# Substitutions in a nanobody against a LysR family regulator

The target was a LysR family transcriptional regulator from Gammaproteobacteria, possibly a single domain of it.

Target sequence: MKLNELLAFVTVVETGNITLAAERLNRVQSSISHRIRSLESSLDATLLDRKNDGCIPTEQGKILYEYALKMLNLADDCKHNITFQKDAD

Starting nanobody, numbered sequentially: QVQLQESGGGLVQPGGSLRLSCAASGRTSNALAASWFRQAPGKEREFVATASFFSGGAFYADSVQGRFTVSRDNAKNTVYLQMNSLKPEDTAVYYCAITVLGGSVTLRFYWGQGTQVTVSS

The predicted pose of the binder on its target:
């Protein structure tokens, strides 16, 4: 499970569309799909319901979405704290 | 640069309702969604709900599903949280956040200062 896979997953859920997520992440759609499949493999779970051309999270996907927001927020906080510590020195 | 201001908190009886507002200024083209979080004393901040800027979809924590509704007014750059059937367990400081792509591998969260909701008889 990697941060870039979590970011891809959250972006797909929040845009509702793999094509839009790819555009927002400056990646091709196949890269986003690969990251989602790698994430699903590492968790042994199906995270997205791909019926109706949709990217609606499954029940497992909803669980991950809440944790992914926390993990990505913590990573952002860590980066900011390191950056401000450098500036303070 | 996104600045957020929550409002609409207060004291309410169990079973009551409140509507929270989150006004945003200083928009970015990379904003993905607005989310509500809450933090009760002595607890970690927890997810409440998300409103997508693109699909119109909304996602809720199990603890609030069916009681809370997110909505947005794009003309006012405002996101709302309608809270119905409030319980003492809903007592917390409520924060709104906007998620923005912050680089090739990060999300940036812009946080409001929070608004207090107290559910007590």
């Amino acid at each position: 499970m990697k941060l870039n896979e979590l970011l891809a997953f959250v972006t797909v859920v929040e845009t509702g569309n793999i094509t839009l997520a790819a555009e927002r992440l400056n990646r091709v759609q196949s890269s986003i799909s690969h990251r989602i499949r790698s994430l699903e493999s590492s968790l042994d779970a199906t995270l997205l319901d791909r019926k109706n051309d949709g990217c609606i999270p499954t029940e497992q996907g909803k669980i991950l979405y809440e944790y992914a927001l926390k993990m990505l927020n913590l990573a952002d906080d860590c980066k900011h704290n390191i950056t401000f510590q450098k500036d303070a020195d | 640069q996104v600045q957020l201001q929550e409002s609409g908190g207060g004291l309410v009886q169990p079973g009551g309702s409140l509507r929270l507002s989150c006004a945003a200024s200083g928009r970015t083209s990379n904003a993905l969604a607005a989310s509500w979080f809450r933090q009760a004393p002595g607890k970690e901040r927890e997810f409440v709900a998300t409103a997508s800027f693109f699909s119109g979809g909304a996602f809720y924590a199990d603890s609030v599903q069916g009681r809370f509704t997110v909505s947005r007014d794009n003309a006012k750059n405002t996101v709302y949280l309608q809270m119905n059937s409030l319980k003492p367990e809903d007592t917390a400081v409520y924060y709104c956040a906007i998620t923005v792509l912050g680089g090739s591998v990060t999300l940036r969260f812009y946080w409001g200062q929070g608004t207090q909701v107290t559910v007590s008889s």

All structures and binding effects described here were predicted, and none was measured.

## L32Q

In silico, L32Q raised affinity for the target. In the binder's CDR1, leucine had rested against target E14. Glutamine hydrogen-bonded to target E14 and R24 and reached T11 and T15, while the binder's N30 backbone also bonded to R24. An amide, able to donate and accept hydrogen bonds, probably suited this polar patch better. The substitution was kept.

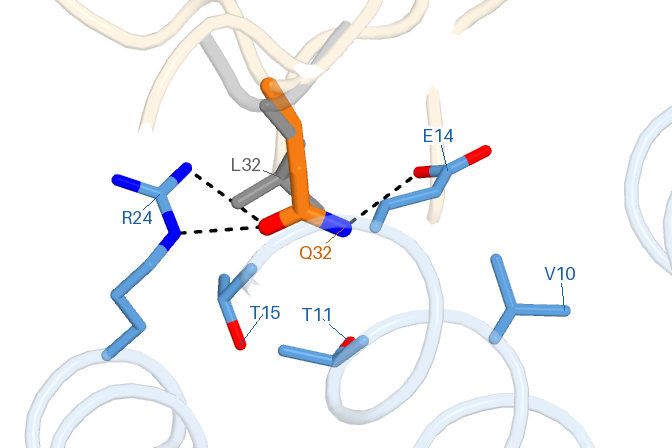
L32Q near target T11, E14, T15 and R24, with the old side chain gray, the new one orange and target residues blue. In every panel, a dashed line is a polar contact in that particular model; the description keeps to bonds found in a majority of the models.

## S35M and T50H

Relative to the best design so far, S35M with T50H was likely very detrimental to binding. CDR1 residue 35 went from grazing target Y65 to touching L69. In CDR2, histidine retained threonine's hydrogen bond to target Y65 and added contact with E14. However, binder F47 and F109 lost target Y65 and L72, respectively, suggesting that the added bulk disturbed neighboring packing. Both were dropped.

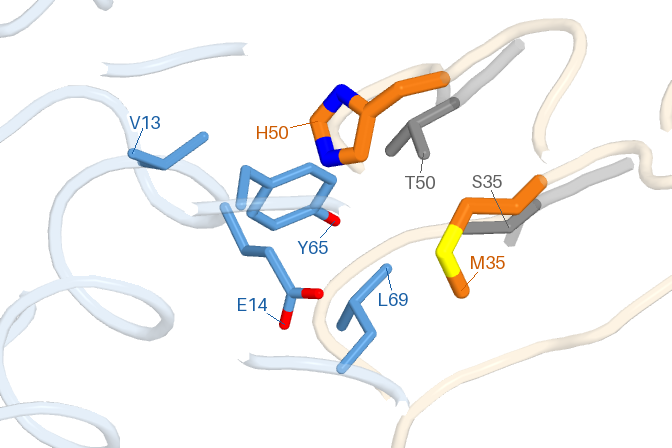
S35M and T50H with target V13, E14, Y65 and L69.

## N30Y, Q32Y and F54D

With the best design so far as the baseline, N30Y, Q32Y and F54D lowered predicted affinity. CDR1 lost its hydrogen bonds from positions 30 and 32 to target R24, and from 32 to E14. In CDR2, aspartate traded phenylalanine's contacts with target T15, L20 and R24 for a salt bridge to R24. That charge pair apparently could not offset the losses, and the candidate was set aside.

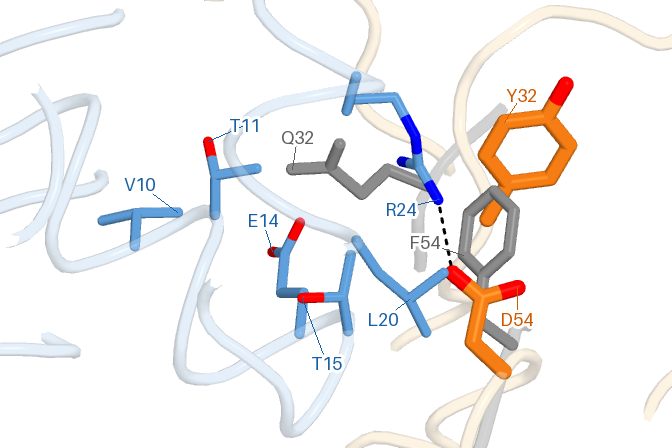
Q32Y and F54D with target E14, T15, L20 and R24.

## S55G and S104G

The modelled interface after S55G and S104G was plausibly more stable. Neither serine, in CDR2 and CDR3 respectively, had done more than brush the target. With the glycines, binder G56 formed a backbone-to-backbone hydrogen bond with target E14, binder S52 settled against E14, and binder T106 reached target K79. Glycine's conformational freedom may have let the loops fit more closely. Both were carried forward.

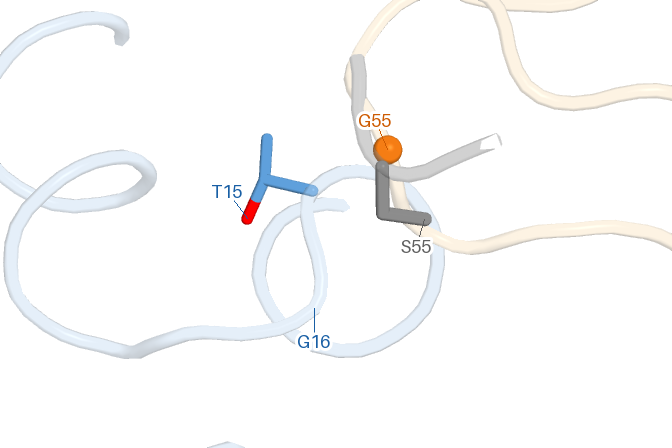
S55G beside target T15 and G16.

## F54I, G57S and R108S

In this binder, F54I, G57S and R108S sharply reduced predicted binding. Beforehand, CDR2's F54 had touched target T15, L20 and R24, G57 had made no lasting contact, and CDR3's R108 had formed a salt bridge with target D76. The candidate could not be placed reliably on the target, leaving no new contacts to interpret. It was discarded.

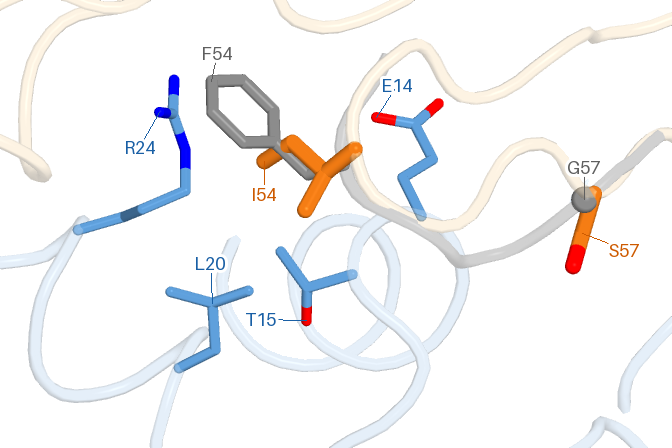
F54I and G57S, overlaid on the earlier design's pose, near target E14, T15, L20 and R24.

## R108S

In silico, R108S alone lowered affinity. The short, neutral serine hardly reached target D76, so the lost salt bridge was the likely cause, despite a new contact between binder L101 and target L7. Arginine stayed.

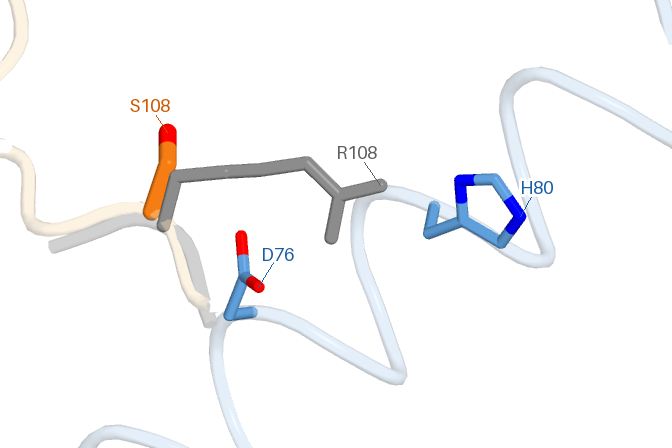
R108S with target D76 and H80.

## A33S, G57S and R108S

Together, A33S, G57S and R108S were likely neutral for binding relative to the best design so far. In CDR1, S33 turned alanine's simple contact with target E14 into a hydrogen bond, while binder S57 stayed clear of the target. The salt bridge to target D76 disappeared again, as did the binder's G56 bond to E14 and T106 contact with K79. Since R108S alone had fared worse, the other substitutions apparently compensated. The candidate was not adopted.

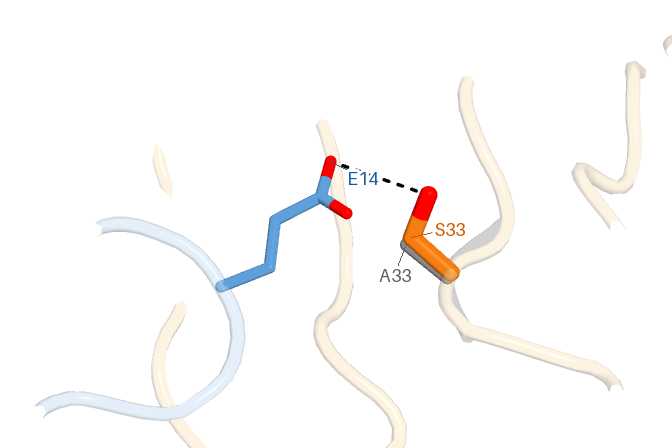
A33S beside target E14.

## A33S, G57S and G102S

Against the best design so far, A33S, G57S and G102S raised predicted affinity. Binder S33 again hydrogen-bonded to target E14, and the same G56 and T106 contacts were lost, but R108 remained. Neither S57 nor CDR3's S102 engaged the target consistently. Adding the hydroxyl while retaining arginine was a plausible explanation, though no substitution was isolated. All three were kept.

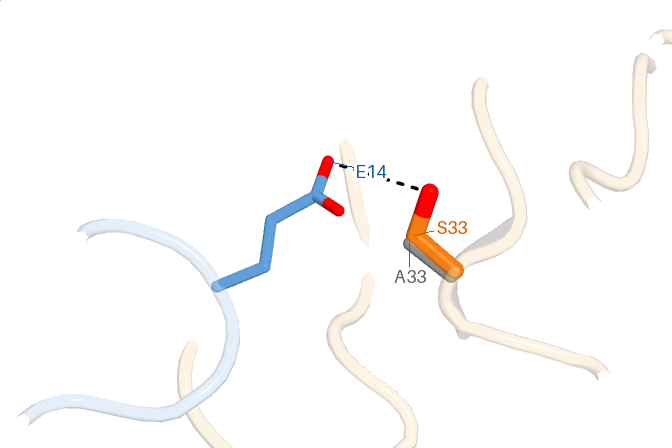
A33S next to target E14.

## F54I, A58L and R108S

After F54I, A58L and R108S, the modelled interface was plausibly as stable as before. Binder I54 retained phenylalanine's contacts with target T15 and R24 and added E14, while CDR2 position 58 remained out of contact. Binder F109 gained target D76 but lost L69. The other substitutions may have balanced the missing R108 salt bridge. None was carried forward from this candidate.

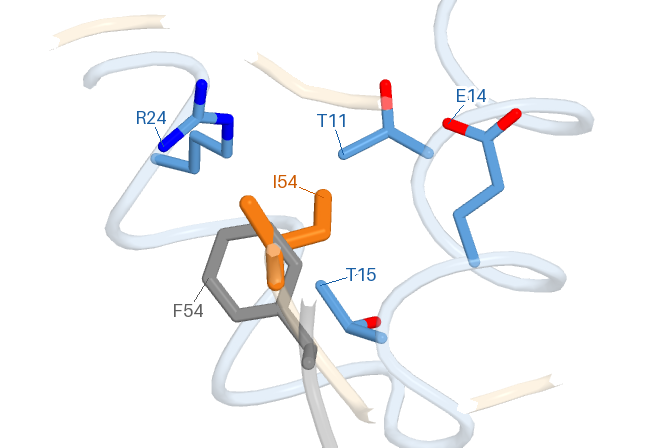
F54I among target T11, E14, T15 and R24.

## F54I, G56P and T106S

In this binder, F54I, G56P and T106S boosted predicted binding. Binder I54 again added contact with target E14, as binder Q32 lost some packing there, and binder F109 reached target D76. P56 only skimmed target T15 but may have stiffened CDR2. In CDR3, S106 gave up threonine's hydrogen bond to target K79. Credit could not be divided, and all three were retained.

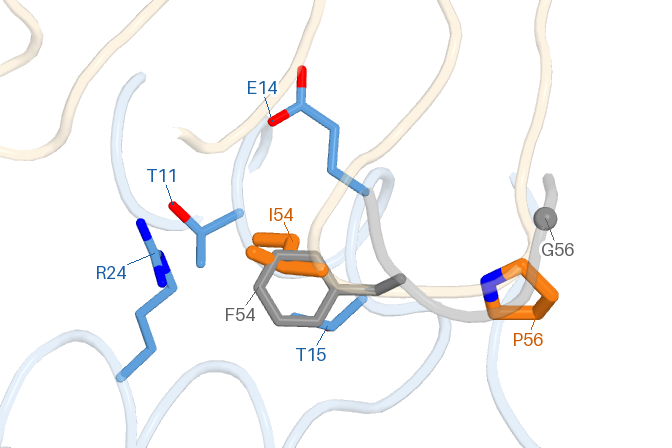
F54I and G56P with target T11, E14, T15 and R24.

## L101I, G104P and L107W

In silico, the CDR3 substitutions L101I, G104P and L107W lowered affinity. Tryptophan extended leucine's contact with target L7 to L3 and L72, bonding to the L72 backbone, and proline met target R27. However, I101 largely withdrew from target L7, R24 and L25, and binder Q32 and F109 lost packing against R24 and D76, respectively. These losses perhaps outweighed the gains, and the candidate was dropped.

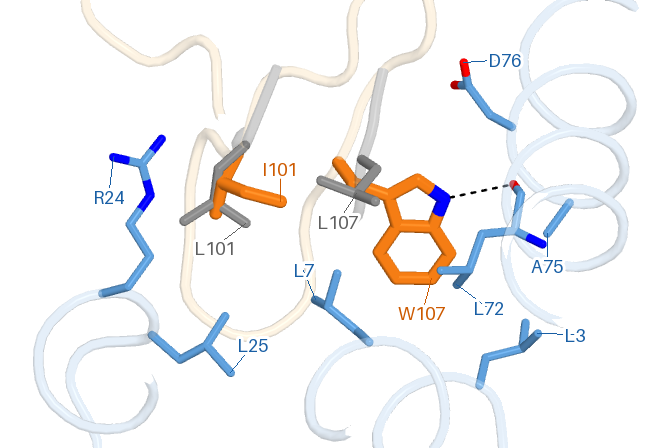
L101I and L107W with target L3, L7, R24, L25 and L72.

## R108T and F109L

R108T with F109L was likely highly detrimental to binding, compared with the best design so far. Threonine reduced the salt bridge with target D76 to a hydrogen bond, and CDR3's smaller L109 lost target L72 and D76. Binder framework residues F37 and F47 left target L69, and binder T50 lost its bond to Y65, suggesting that the whole face had shifted. Neither was kept.

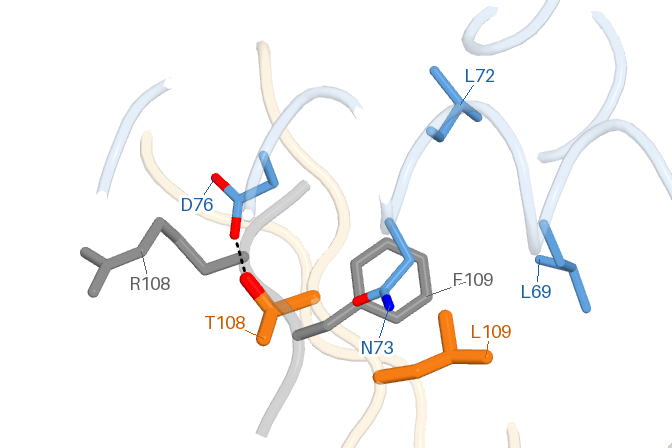
R108T and F109L with target L69, L72, N73 and D76.

## S106M

With the best design so far as the baseline, S106M left predicted affinity about level. Serine had only brushed target L7 and K79, whereas methionine lay against A75, D76 and K79. Binder F109 lost its packing against D76, possibly cancelling the gain. Serine stayed.

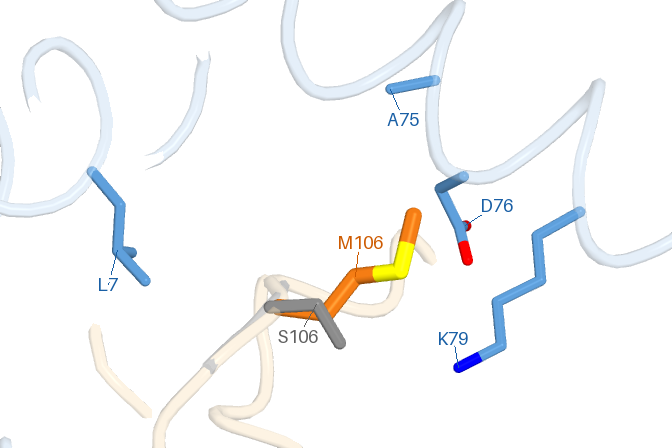
S106M near target L7, A75, D76 and K79.

## G55S, G104D and L107I

The modelled interface after G55S, G104D and L107I was plausibly much less stable. Binder S55 bonded to the target's E14 backbone, D104 formed a salt bridge with target R27, and I107 added target L72. Binder I54 and F109 lost packing against target E14 and D76, respectively. These contacts did not explain so large a decline, though replacing the glycines may have strained the loops. The candidate was discarded.

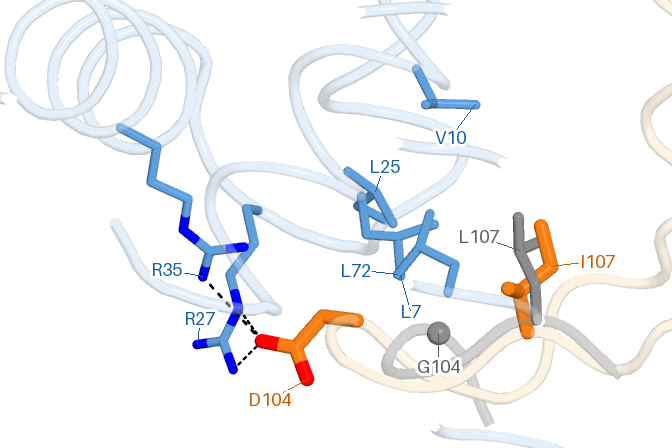
G104D and L107I with target L7, L25, R27 and L72.

## S33L, S52R and L107I

In this binder, S33L, S52R and L107I greatly reduced predicted binding, and no dependable pose emerged. Binder S33 and CDR2's S52 had hydrogen-bonded to target E14, the latter to its backbone, and binder L107 had touched target L7. Larger side chains may not have fitted around E14, even an oppositely charged arginine. All were dropped.

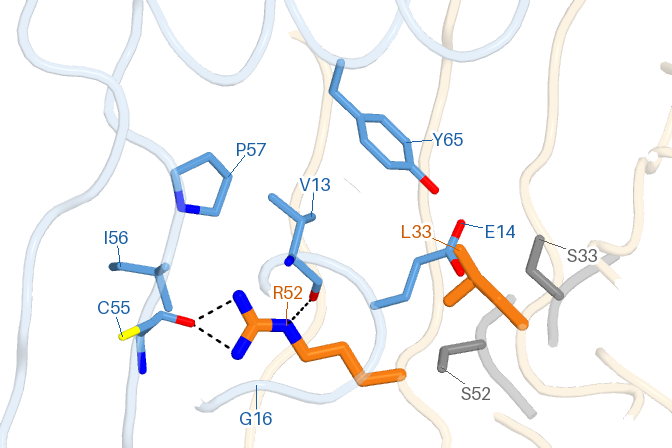
S33L and S52R near target V13, E14, G16 and Y65.

## G55Y

In silico, G55Y lowered affinity. Glycine had lain lightly beside target E14 and T15. Tyrosine pressed against target T15 and G16, but binder I54 lost E14, suggesting that this CDR2 position favored a small, flexible residue. Glycine stayed.

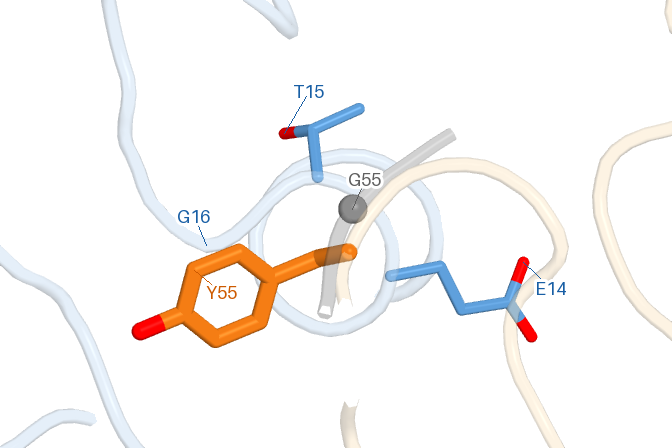
G55Y beside target E14, T15 and G16.

## The resulting design

The best design overall carried L32Q, A33S, F54I, S55G, G56P, G57S, G102S, S104G and T106S. It was predicted to bind far better than the starting nanobody, with a confidently modelled interface.

Final sequence: QVQLQESGGGLVQPGGSLRLSCAASGRTSNAQSASWFRQAPGKEREFVATASFIGPSAFYADSVQGRFTVSRDNAKNTVYLQMNSLKPEDTAVYYCAITVLSGGVSLRFYWGQGTQVTVSS

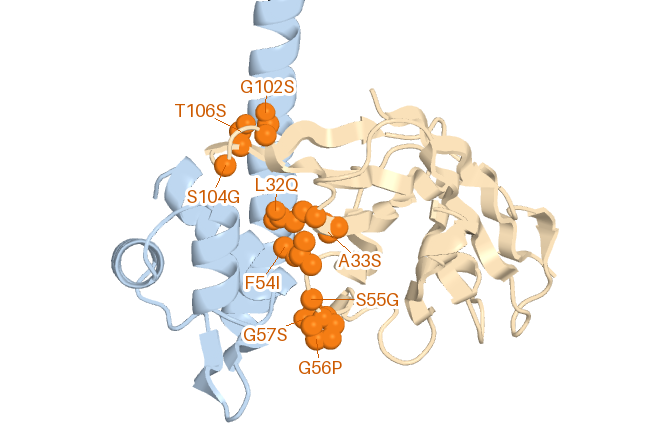
The final complex, with the target pale blue, the binder pale orange and side chains differing from the start as orange spheres.

## What the predictions favored

Around target T11, E14 and R24, the predictions favored compact hydrogen-bonding residues at binder Q32, S33 and S52, with hydrophobic I54 alongside. The target's Y65–N73 helical stretch was covered by binder aromatics F37, F47, F109 and W111, with T50 bonding to Y65. Binder L101 and L107 supplied aliphatic contact with target L7, and target D76 favored a positive partner at binder R108.

The predictions argued against removing that arginine or placing tyrosine at binder position 55. Less directly, because substitutions came in groups, they disfavored added bulk at binder positions 32, 33, 35, 50 and 52, shrinking F109, and replacing L101 or G104. New contacts, even salt bridges, often failed to improve predicted binding when established ones were lost.